# A nanobody on the strands and loop of a thioesterase domain-containing protein

The surface this nanobody covers is a patch of β-strands beside a glycine-containing loop. It belongs to the target, a thioesterase domain-containing protein from a Dehalococcoidia bacterium. All structures and binding outcomes here come from computation, not measurement.

Target: MTVPDLETWRAGWDAPDQQRLGVRPVTIAPSYAAVAIDLPYGDERDGDPLFATSALTYVADVVALSAVRAHLDEERELPNGTMSLHLDFIEAPTTTVTVEARVVAQNESEALVDLIGCEAGGRMVLRGLASFSVRQKTPVGAK

Starting binder: QVQLQESGGGLVQPGGSLRLSCAASGTIVRNVPMGWYRQAPGKERELVASIFVLGGIKYAESVEGRFTISRDNVKNTLYLQMNSLKPEDTAMYYCRDYTSNSWGQGTQVTVSS

In silico complex, binder last:
């Protein structure tokens, strides 16, 4: 199990799209990750609920992947892509949203991830589940 | 508008206990990740404990086994139970709401030997 420290993980969130969206890593821990995003972002012209939906979908996928990486044994296992992402967009966000991801189950070929997004003030705006394919690594330096 | 108010600090002997409270308004404590931080004079603010909406809890190594983070959803309050206190635990303790990035004003804990 390999959980990067917060500073290392934060440094990995440097893609231009992540910076434009105002994404900030909140925390990472075994089987768990949380990221904040400022929504609705941009001016009034960018406040379309469908645009917020697309941004939340992107963040949910990436934070779920982070939780999976923090869950897997990096010497034995690799994430191998998102298999499914089911999201309920409960209400349109009006302020910053924190999206939390937690791995709730794993077998040898997939990991299941629970997802929640709540905005500042505590109003729930997103609920979901994701599943990720898991691949077994050929051991390197096996005992 | 999120507002956080810490209380429960004070002067205590080594080995003693205190319970810190963080009363929240403008948010729902169960629905946001929250944490306790501390800052000793001349040092940077450091994480003490975090509690997450999906059920995770994280402690700093220096306090694990001695401190317990919890929340009361009815009172909308975050707690830090501090047992087996040491002089090294002397600091200003702050509560944080990660989603709004709000902080309380802090409560002083002094462990005097």
């Amino acid at each position: 199990m390999t959980v990067p420290d917060l500073e290392t993980w934060r440094a990995g969130w440097d893609a231009p799209d992540q910076q434009r969206l105002g994404v900030r890593p909140v925390t990472i821990a075994p089987s768990y990750a949380a990221v904040a995003i400022d929504l609705p972002y941009g001016d009034e012209r960018d406040g379309d609920p469908l645009f917020a939906t697309s941004a939340l979908t992107y963040v949910a996928d990436v934070v779920a992947l982070s939780a999976v990486r923090a869950h897997l044994d990096e010497e034995r296992e690799l994430p191998n892509g998102t298999m499914s992402l089911h999201l309920d967009f409960i209400e349109a966000p009006t302020t910053t949203v924190t999206v939390e991801a937690r791995v709730v189950a794993q077998n040898e070929s997939e990991a299941l991830v629970d997802l929640i997004g709540c905005e500042a003030g505590g109003r729930m705006v997103l609920r979901g589940l994701a599943s990720f394919s898991v691949r077994q690594k050929t051991p390197v330096g096996a005992k | 508008q999120v507002q956080l108010q810490e209380s429960g600090g004070g002067l205590v002997q080594p080995g003693g206990s205190l319970r810190l409270s963080c009363a929240a308004s403008g948010t729902i404590v169960r629905n946001v990740p929250m944490g306790w931080y501390r800052q000793a004079p001349g040092k940077e603010r450091e994480l003490v404990a975090s509690i997450f909406v999906l059920g995770g809890i994280k402690y700093a190594e220096s306090v694990e086994g001695r401190f317990t983070i919890s929340r009361d959803n009815v009172k909308n309050t975050l707690y830090l139970q501090m047992n087996s206190l040491k002089p090294e635990d002397t600091a200003m303790y702050y509560c944080r709401d990660y989603t709004s990035n709000s902080w309380g004003q802090g409560t002083q804990v002094t462990v005097s030997s």

Numbering runs sequentially along each chain, without an antibody scheme. Among the binder's three loops, CDR1 initially meets target Gly121 and Gly122, CDR2 covers the strands around target Glu100, and CDR3 reaches target Val26 and Thr98. Each mutant is built on and compared with the template, the best design so far.

## CDR3 and CDR1

Does changing threonine 99 to glutamate and serine 100 to leucine give a binder at least as good as the template?

Result: No, predicted binding falls far short. Binder Thr99 hydrogen-bonds to target Thr98 and rests against target Glu119 and Ala120, while binder Ser100 only grazes that alanine. The mutant cannot be placed reliably; repulsion between Glu99 and target Glu119 is one possible reason.

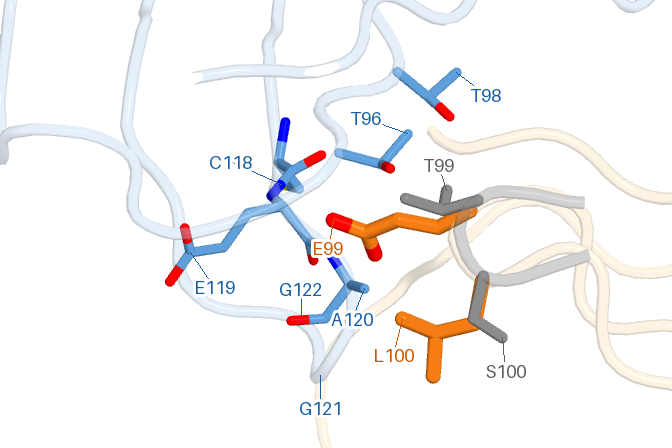
Threonine 99 to glutamate and serine 100 to leucine are overlaid on the template's pose, old side chains gray and new orange, with target residues including Thr98 and Glu119 blue. In every panel, a dashed line is a polar contact in that particular model; a bond that most other predictions lack is treated as absent in the text.

True or false: changing valine 32 to threonine and asparagine 101 to glutamate leaves binding about equal?

Result: False; predicted binding improves, and this mutant becomes the template. Binder Asn101 hardly reaches target Arg24, whereas negatively charged Glu101 forms a salt bridge with it. Binder position 32 merely loses faint contacts, so the charge pair is a plausible explanation, though untested alone.

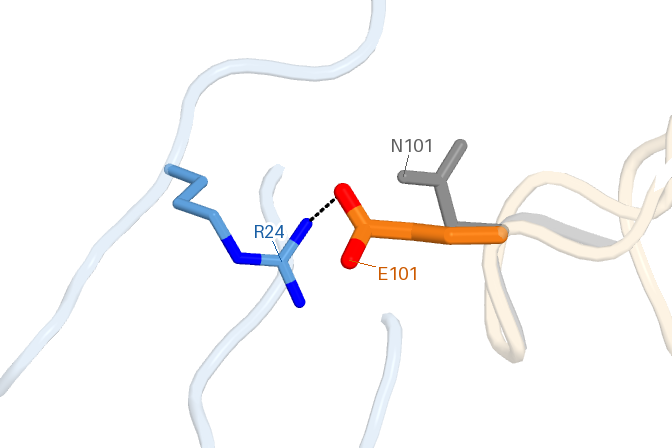
Asparagine 101 to glutamate appears beside target Arg24.

Does changing glycine 26 to serine and proline 33 to threonine damage the interface?

Result: Yes, predicted binding suffers greatly. Binder Gly26 skims target Gly121, and binder Pro33 sits against target Thr98. No dependable pose emerges, perhaps because proline's rigid ring helps shape CDR1.

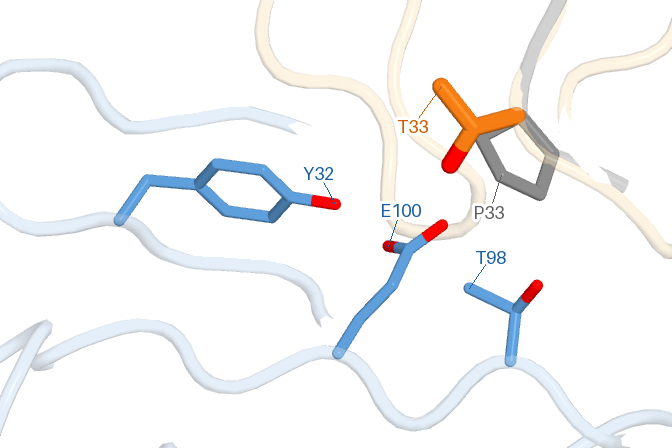
Proline 33 to threonine is overlaid on the template's pose near target Thr98.

Does a mutant changing glycine 26 to serine and isoleucine 28 to histidine at least match the template?

Result: Yes, it is predicted to surpass it, and both edits carry forward. Binder Ile28 leans on target Gly122; His28 instead forms a backbone-to-backbone hydrogen bond with target Gly121, whose backbone also gains a bond from binder Thr27. Ser26 remains marginal, and its tolerance here suggests the proline edit caused the previous loss.

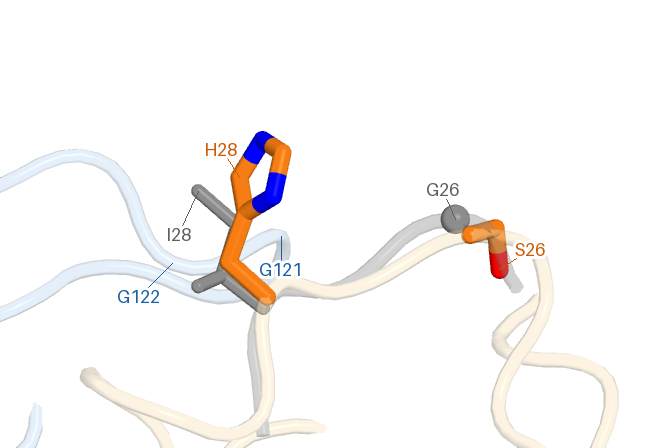
Glycine 26 to serine and isoleucine 28 to histidine appear with target Gly121 and Gly122.

## CDR2 and its neighbouring loops

True or false: changing threonine 32 to leucine and glycine 56 to tyrosine makes little difference?

Result: False; modelled binding is far better, and this becomes the template. Binder Thr32 only brushes target Gly122, while Leu32 packs against target Gly121. Binder Gly56 has no steady partner, while Tyr56 covers target Thr27, Ala29 and Tyr32. Both larger side chains probably bury more surface. CDR1 also rearranges: Ser26 takes over hydrogen bonding to target Gly121 from binder Thr27 and His28, and the histidine settles against target Gly122.

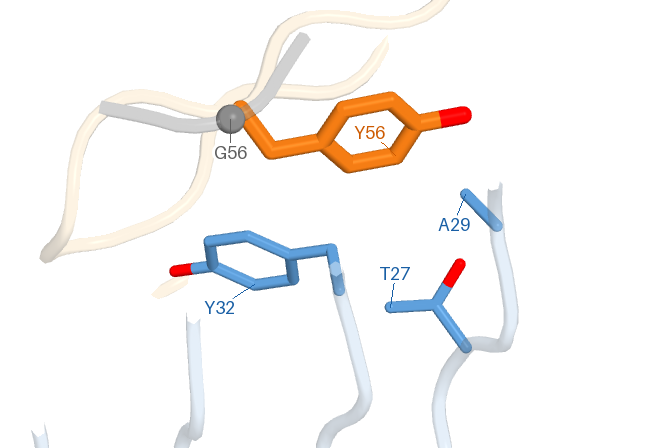
Glycine 56 to tyrosine appears with target Thr27, Ala29 and Tyr32.

Is the interface harmed by changing phenylalanine 52 to tyrosine and tyrosine 98 to isoleucine?

Result: Yes, binding is expected to weaken. Binder Tyr52 keeps phenylalanine's partners, target Val26, Thr27, Tyr32, Ala34 and Glu100. Binder Ile98, however, scarcely reaches target Val26, where the tyrosine rested. Target Arg24 also loses its hydrogen bond with binder Thr99 and its packing with binder Glu101, suggesting that CDR3 loosens.

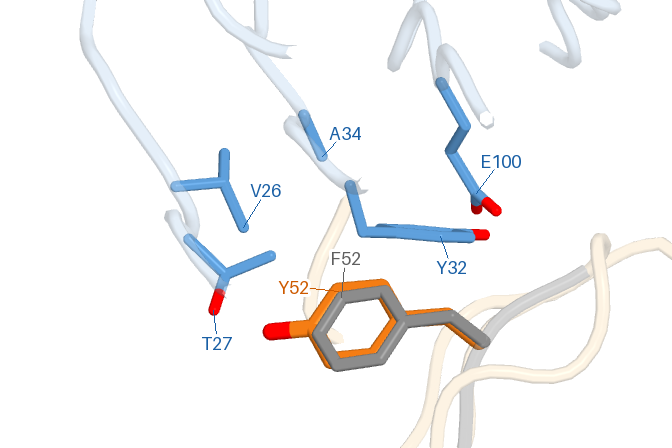
Phenylalanine 52 to tyrosine appears with target Val26, Tyr32 and Glu100.

Is a mutant changing serine 26 to arginine and phenylalanine 52 to methionine at least the template's equal?

Result: No, its predicted binding is far worse. Small binder Ser26 bonds to the backbone of target Gly121, and binder Phe52 lays a flat ring on the strands. Long, flexible replacements may suit neither spot, but the mutant has no trustworthy pose to confirm this.

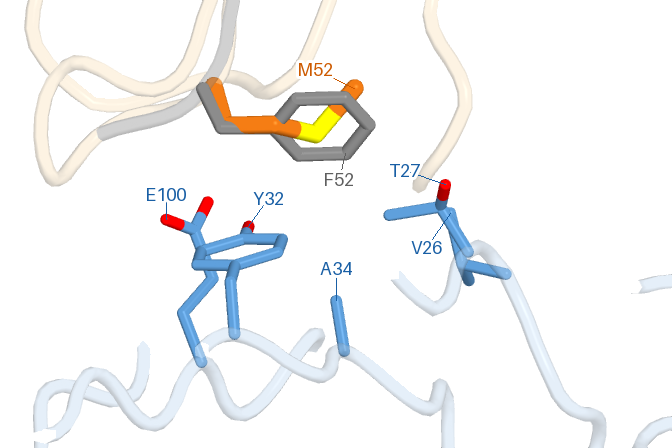
Phenylalanine 52 to methionine appears with target Val26, Tyr32 and Ala34.

True or false: binding stays about level on changing leucine 54 to phenylalanine and tyrosine 56 to proline?

Result: False; computed binding is far worse. The backbone of binder Leu54 hydrogen-bonds to target Tyr32, Glu100 and Arg102; Phe54 keeps only the glutamate bond, although it reaches target Arg127. Binder Pro56 loses the tyrosine's contact with target Thr27. New hydrogen bonds from binder Gly55 and Lys58 apparently cannot compensate.

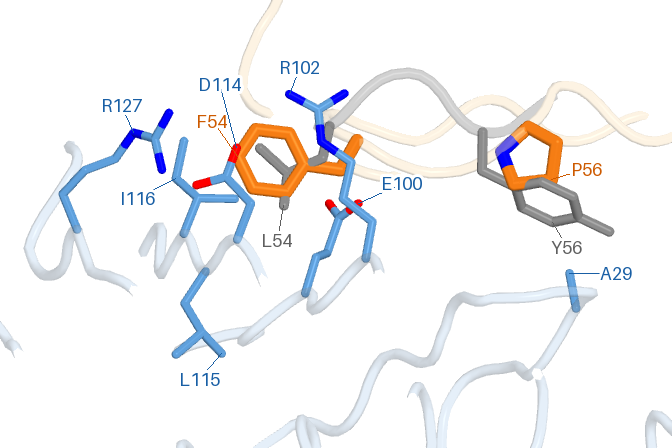
Leucine 54 to phenylalanine and tyrosine 56 to proline appear with target Ala29, Glu100 and Arg127.

Does changing glycine 55 to proline and tyrosine 56 to asparagine weaken the interface?

Result: Yes, predicted binding drops sharply. Binder Gly55 lightly touches target Tyr32 and Arg102, while binder Tyr56 packs broadly nearby. The mutant's placement is uncertain; proline may strain the turn, and asparagine offers less packing surface.

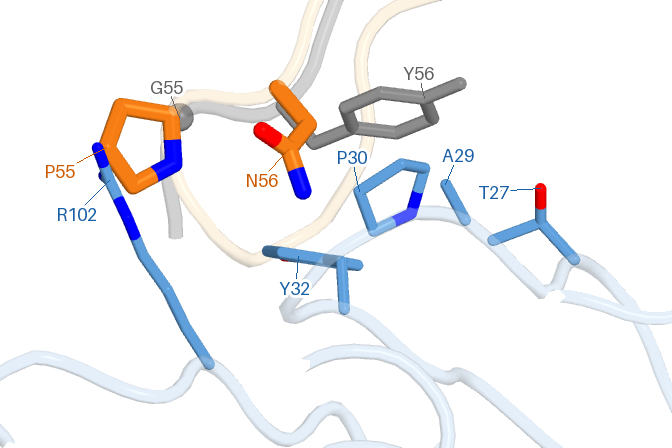
Glycine 55 to proline and tyrosine 56 to asparagine are overlaid on the template's pose near target Tyr32 and Arg102.

## Contacts across the target's strands

Does changing leucine 54 to isoleucine and threonine 99 to asparagine meet the template's standard?

Result: No, modelled binding falls far below it. Binder Leu54 nestles among target residues including Arg102, Leu115 and Ile116, and binder Thr99 bonds to target Arg24 and Thr98. No convincing pose remains, suggesting that side-chain shape matters at one or both positions.

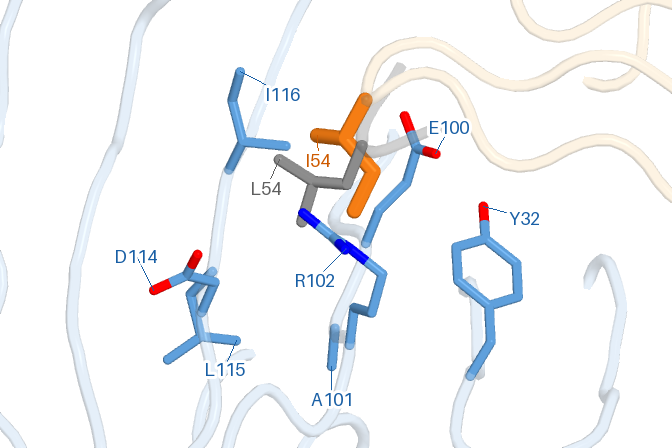
Leucine 54 to isoleucine appears with target Arg102, Leu115 and Ile116.

True or false: a mutant changing serine 26 to glutamine and proline 33 to isoleucine binds much like the template?

Result: False; it is predicted to bind far worse. Binder Gln26 loses serine's hold on target Gly121, though binder Val2 and Thr27 gain contacts there. Ile33 still meets target Thr98, but binder His28, Asn31 and Phe52 lose packing against target Gly122, Cys118 and Ala34, respectively. CDR1 may have changed shape.

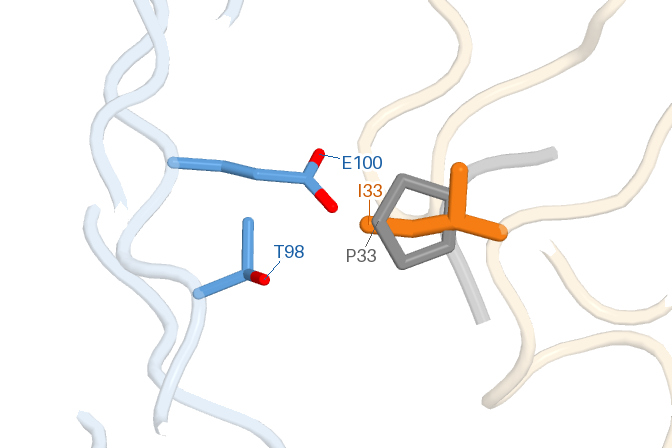
Proline 33 to isoleucine appears with target Thr98 and Glu100.

Does changing tyrosine 56 to leucine and glutamate 101 to tyrosine impair the interface?

Result: Yes, expected binding suffers heavily. The edits remove the ring lying against target Tyr32 and the charge paired with target Arg24. Either loss could matter, and the mutant cannot be positioned with confidence.

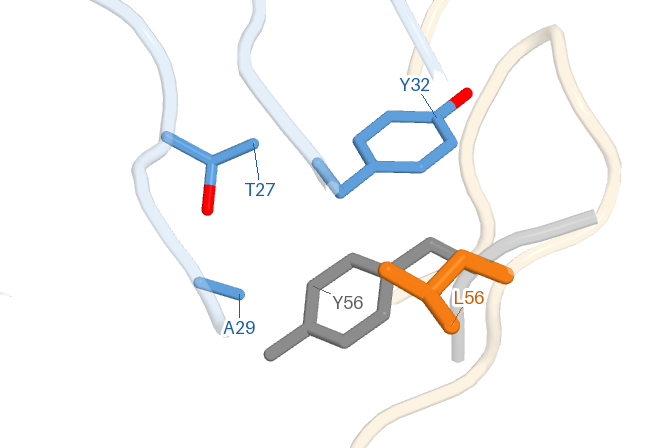
Tyrosine 56 to leucine is overlaid on the template's pose near target Thr27, Ala29 and Tyr32.

Does changing tyrosine 56 to leucine and tyrosine 98 to leucine clear the bar set by the template?

Result: No, predicted binding falls short. Binder Leu56 keeps target Ala29 and Tyr32 but loses target Thr27. Binder Leu98 retains target Val26 and adds a backbone bond to target Arg24. Elsewhere, binder Ser26 releases target Gly121 as binder Thr27 and His28 engage it. This milder decline with Leu56 suggests that replacing Glu101 contributed to the previous result.

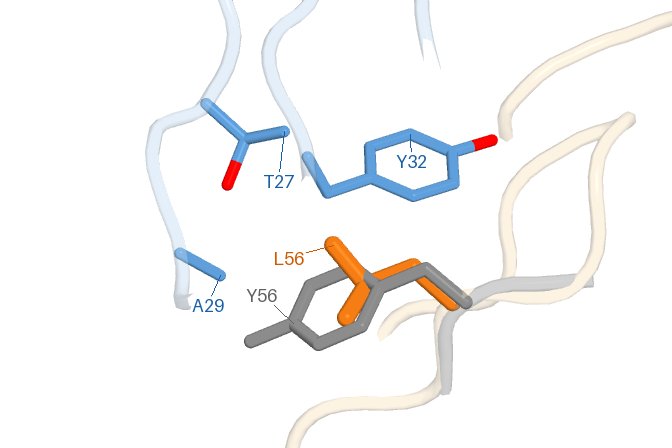
Tyrosine 56 to leucine appears with target Thr27, Ala29 and Tyr32.

True or false: changing leucine 54 to glutamine and glutamate 101 to glutamine leaves binding roughly unchanged?

Result: False; computed binding is much weaker. Binder Gln54 brings a polar amide where leucine packs against target Leu115 and Ile116, and neutral Gln101 cannot keep the salt bridge to target Arg24. Either might explain why no reliable pose emerges.

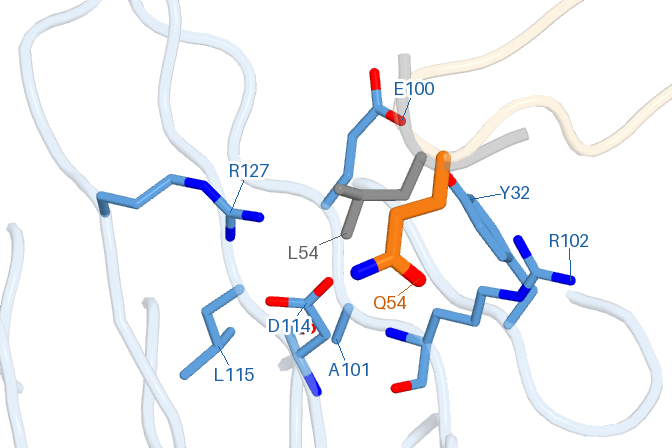
Leucine 54 to glutamine is overlaid on the template's pose near target Glu100, Arg102 and Leu115.

Is the interface damaged by changing valine 53 to asparagine and glutamate 101 to isoleucine?

Result: Yes, predicted binding deteriorates severely. Binder Val53 bonds through its backbone to target Glu100 and presses against target Ile116. Polar asparagine may suit that greasy neighbour poorly, while binder Ile101 offers target Arg24 no opposite charge. The mutant's pose is unresolved.

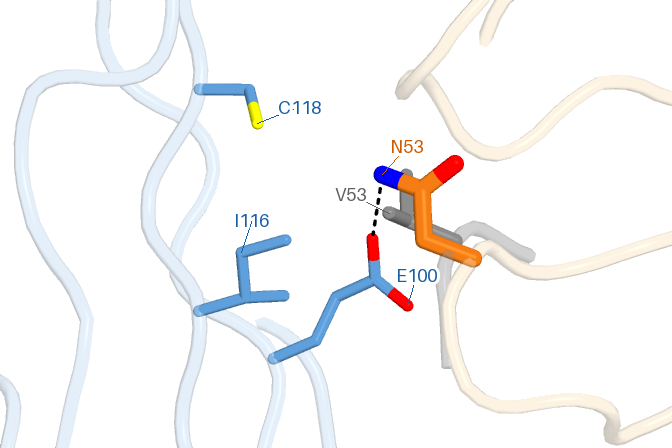
Valine 53 to asparagine appears with target Glu100, Ile116 and Cys118.

## The whole interface

The best design is the template carrying Ser26, His28, Leu32, Tyr56 and Glu101, predicted to bind far better than the start, with a confidently modelled interface.

Final binder: QVQLQESGGGLVQPGGSLRLSCAASSTHVRNLPMGWYRQAPGKERELVASIFVLGYIKYAESVEGRFTISRDNVKNTLYLQMNSLKPEDTAMYYCRDYTSESWGQGTQVTVSS

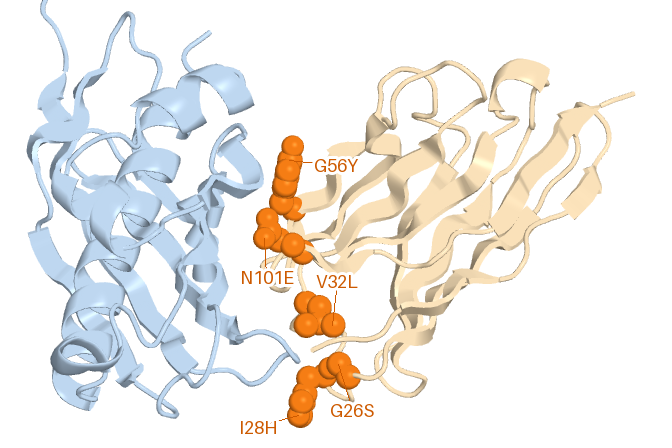
The final complex shows the target pale blue and the binder pale orange, with side chains that differ from the start as orange spheres.

On the target's strands, the predictions favor a nonpolar and aromatic CDR2: Phe52 and Tyr56 lay down rings, while Val53 and Leu54 combine packing with backbone hydrogen bonds. In CDR3 they favor aromatic Tyr98, compact polar Thr99 and a negative charge at 101 facing target Arg24. In CDR1 they favor small Ser26, with His28, Asn31 and nonpolar Leu32, against the target's glycine loop, followed by rigid Pro33.

They disfavor long side chains at binder position 26, prolines at 55 or 56, glutamate at 99, uncharged residues at 101, and replacing Pro33, Leu54 or the contacting aromatic rings. Because every mutant pairs two edits, these single-position preferences remain inferences.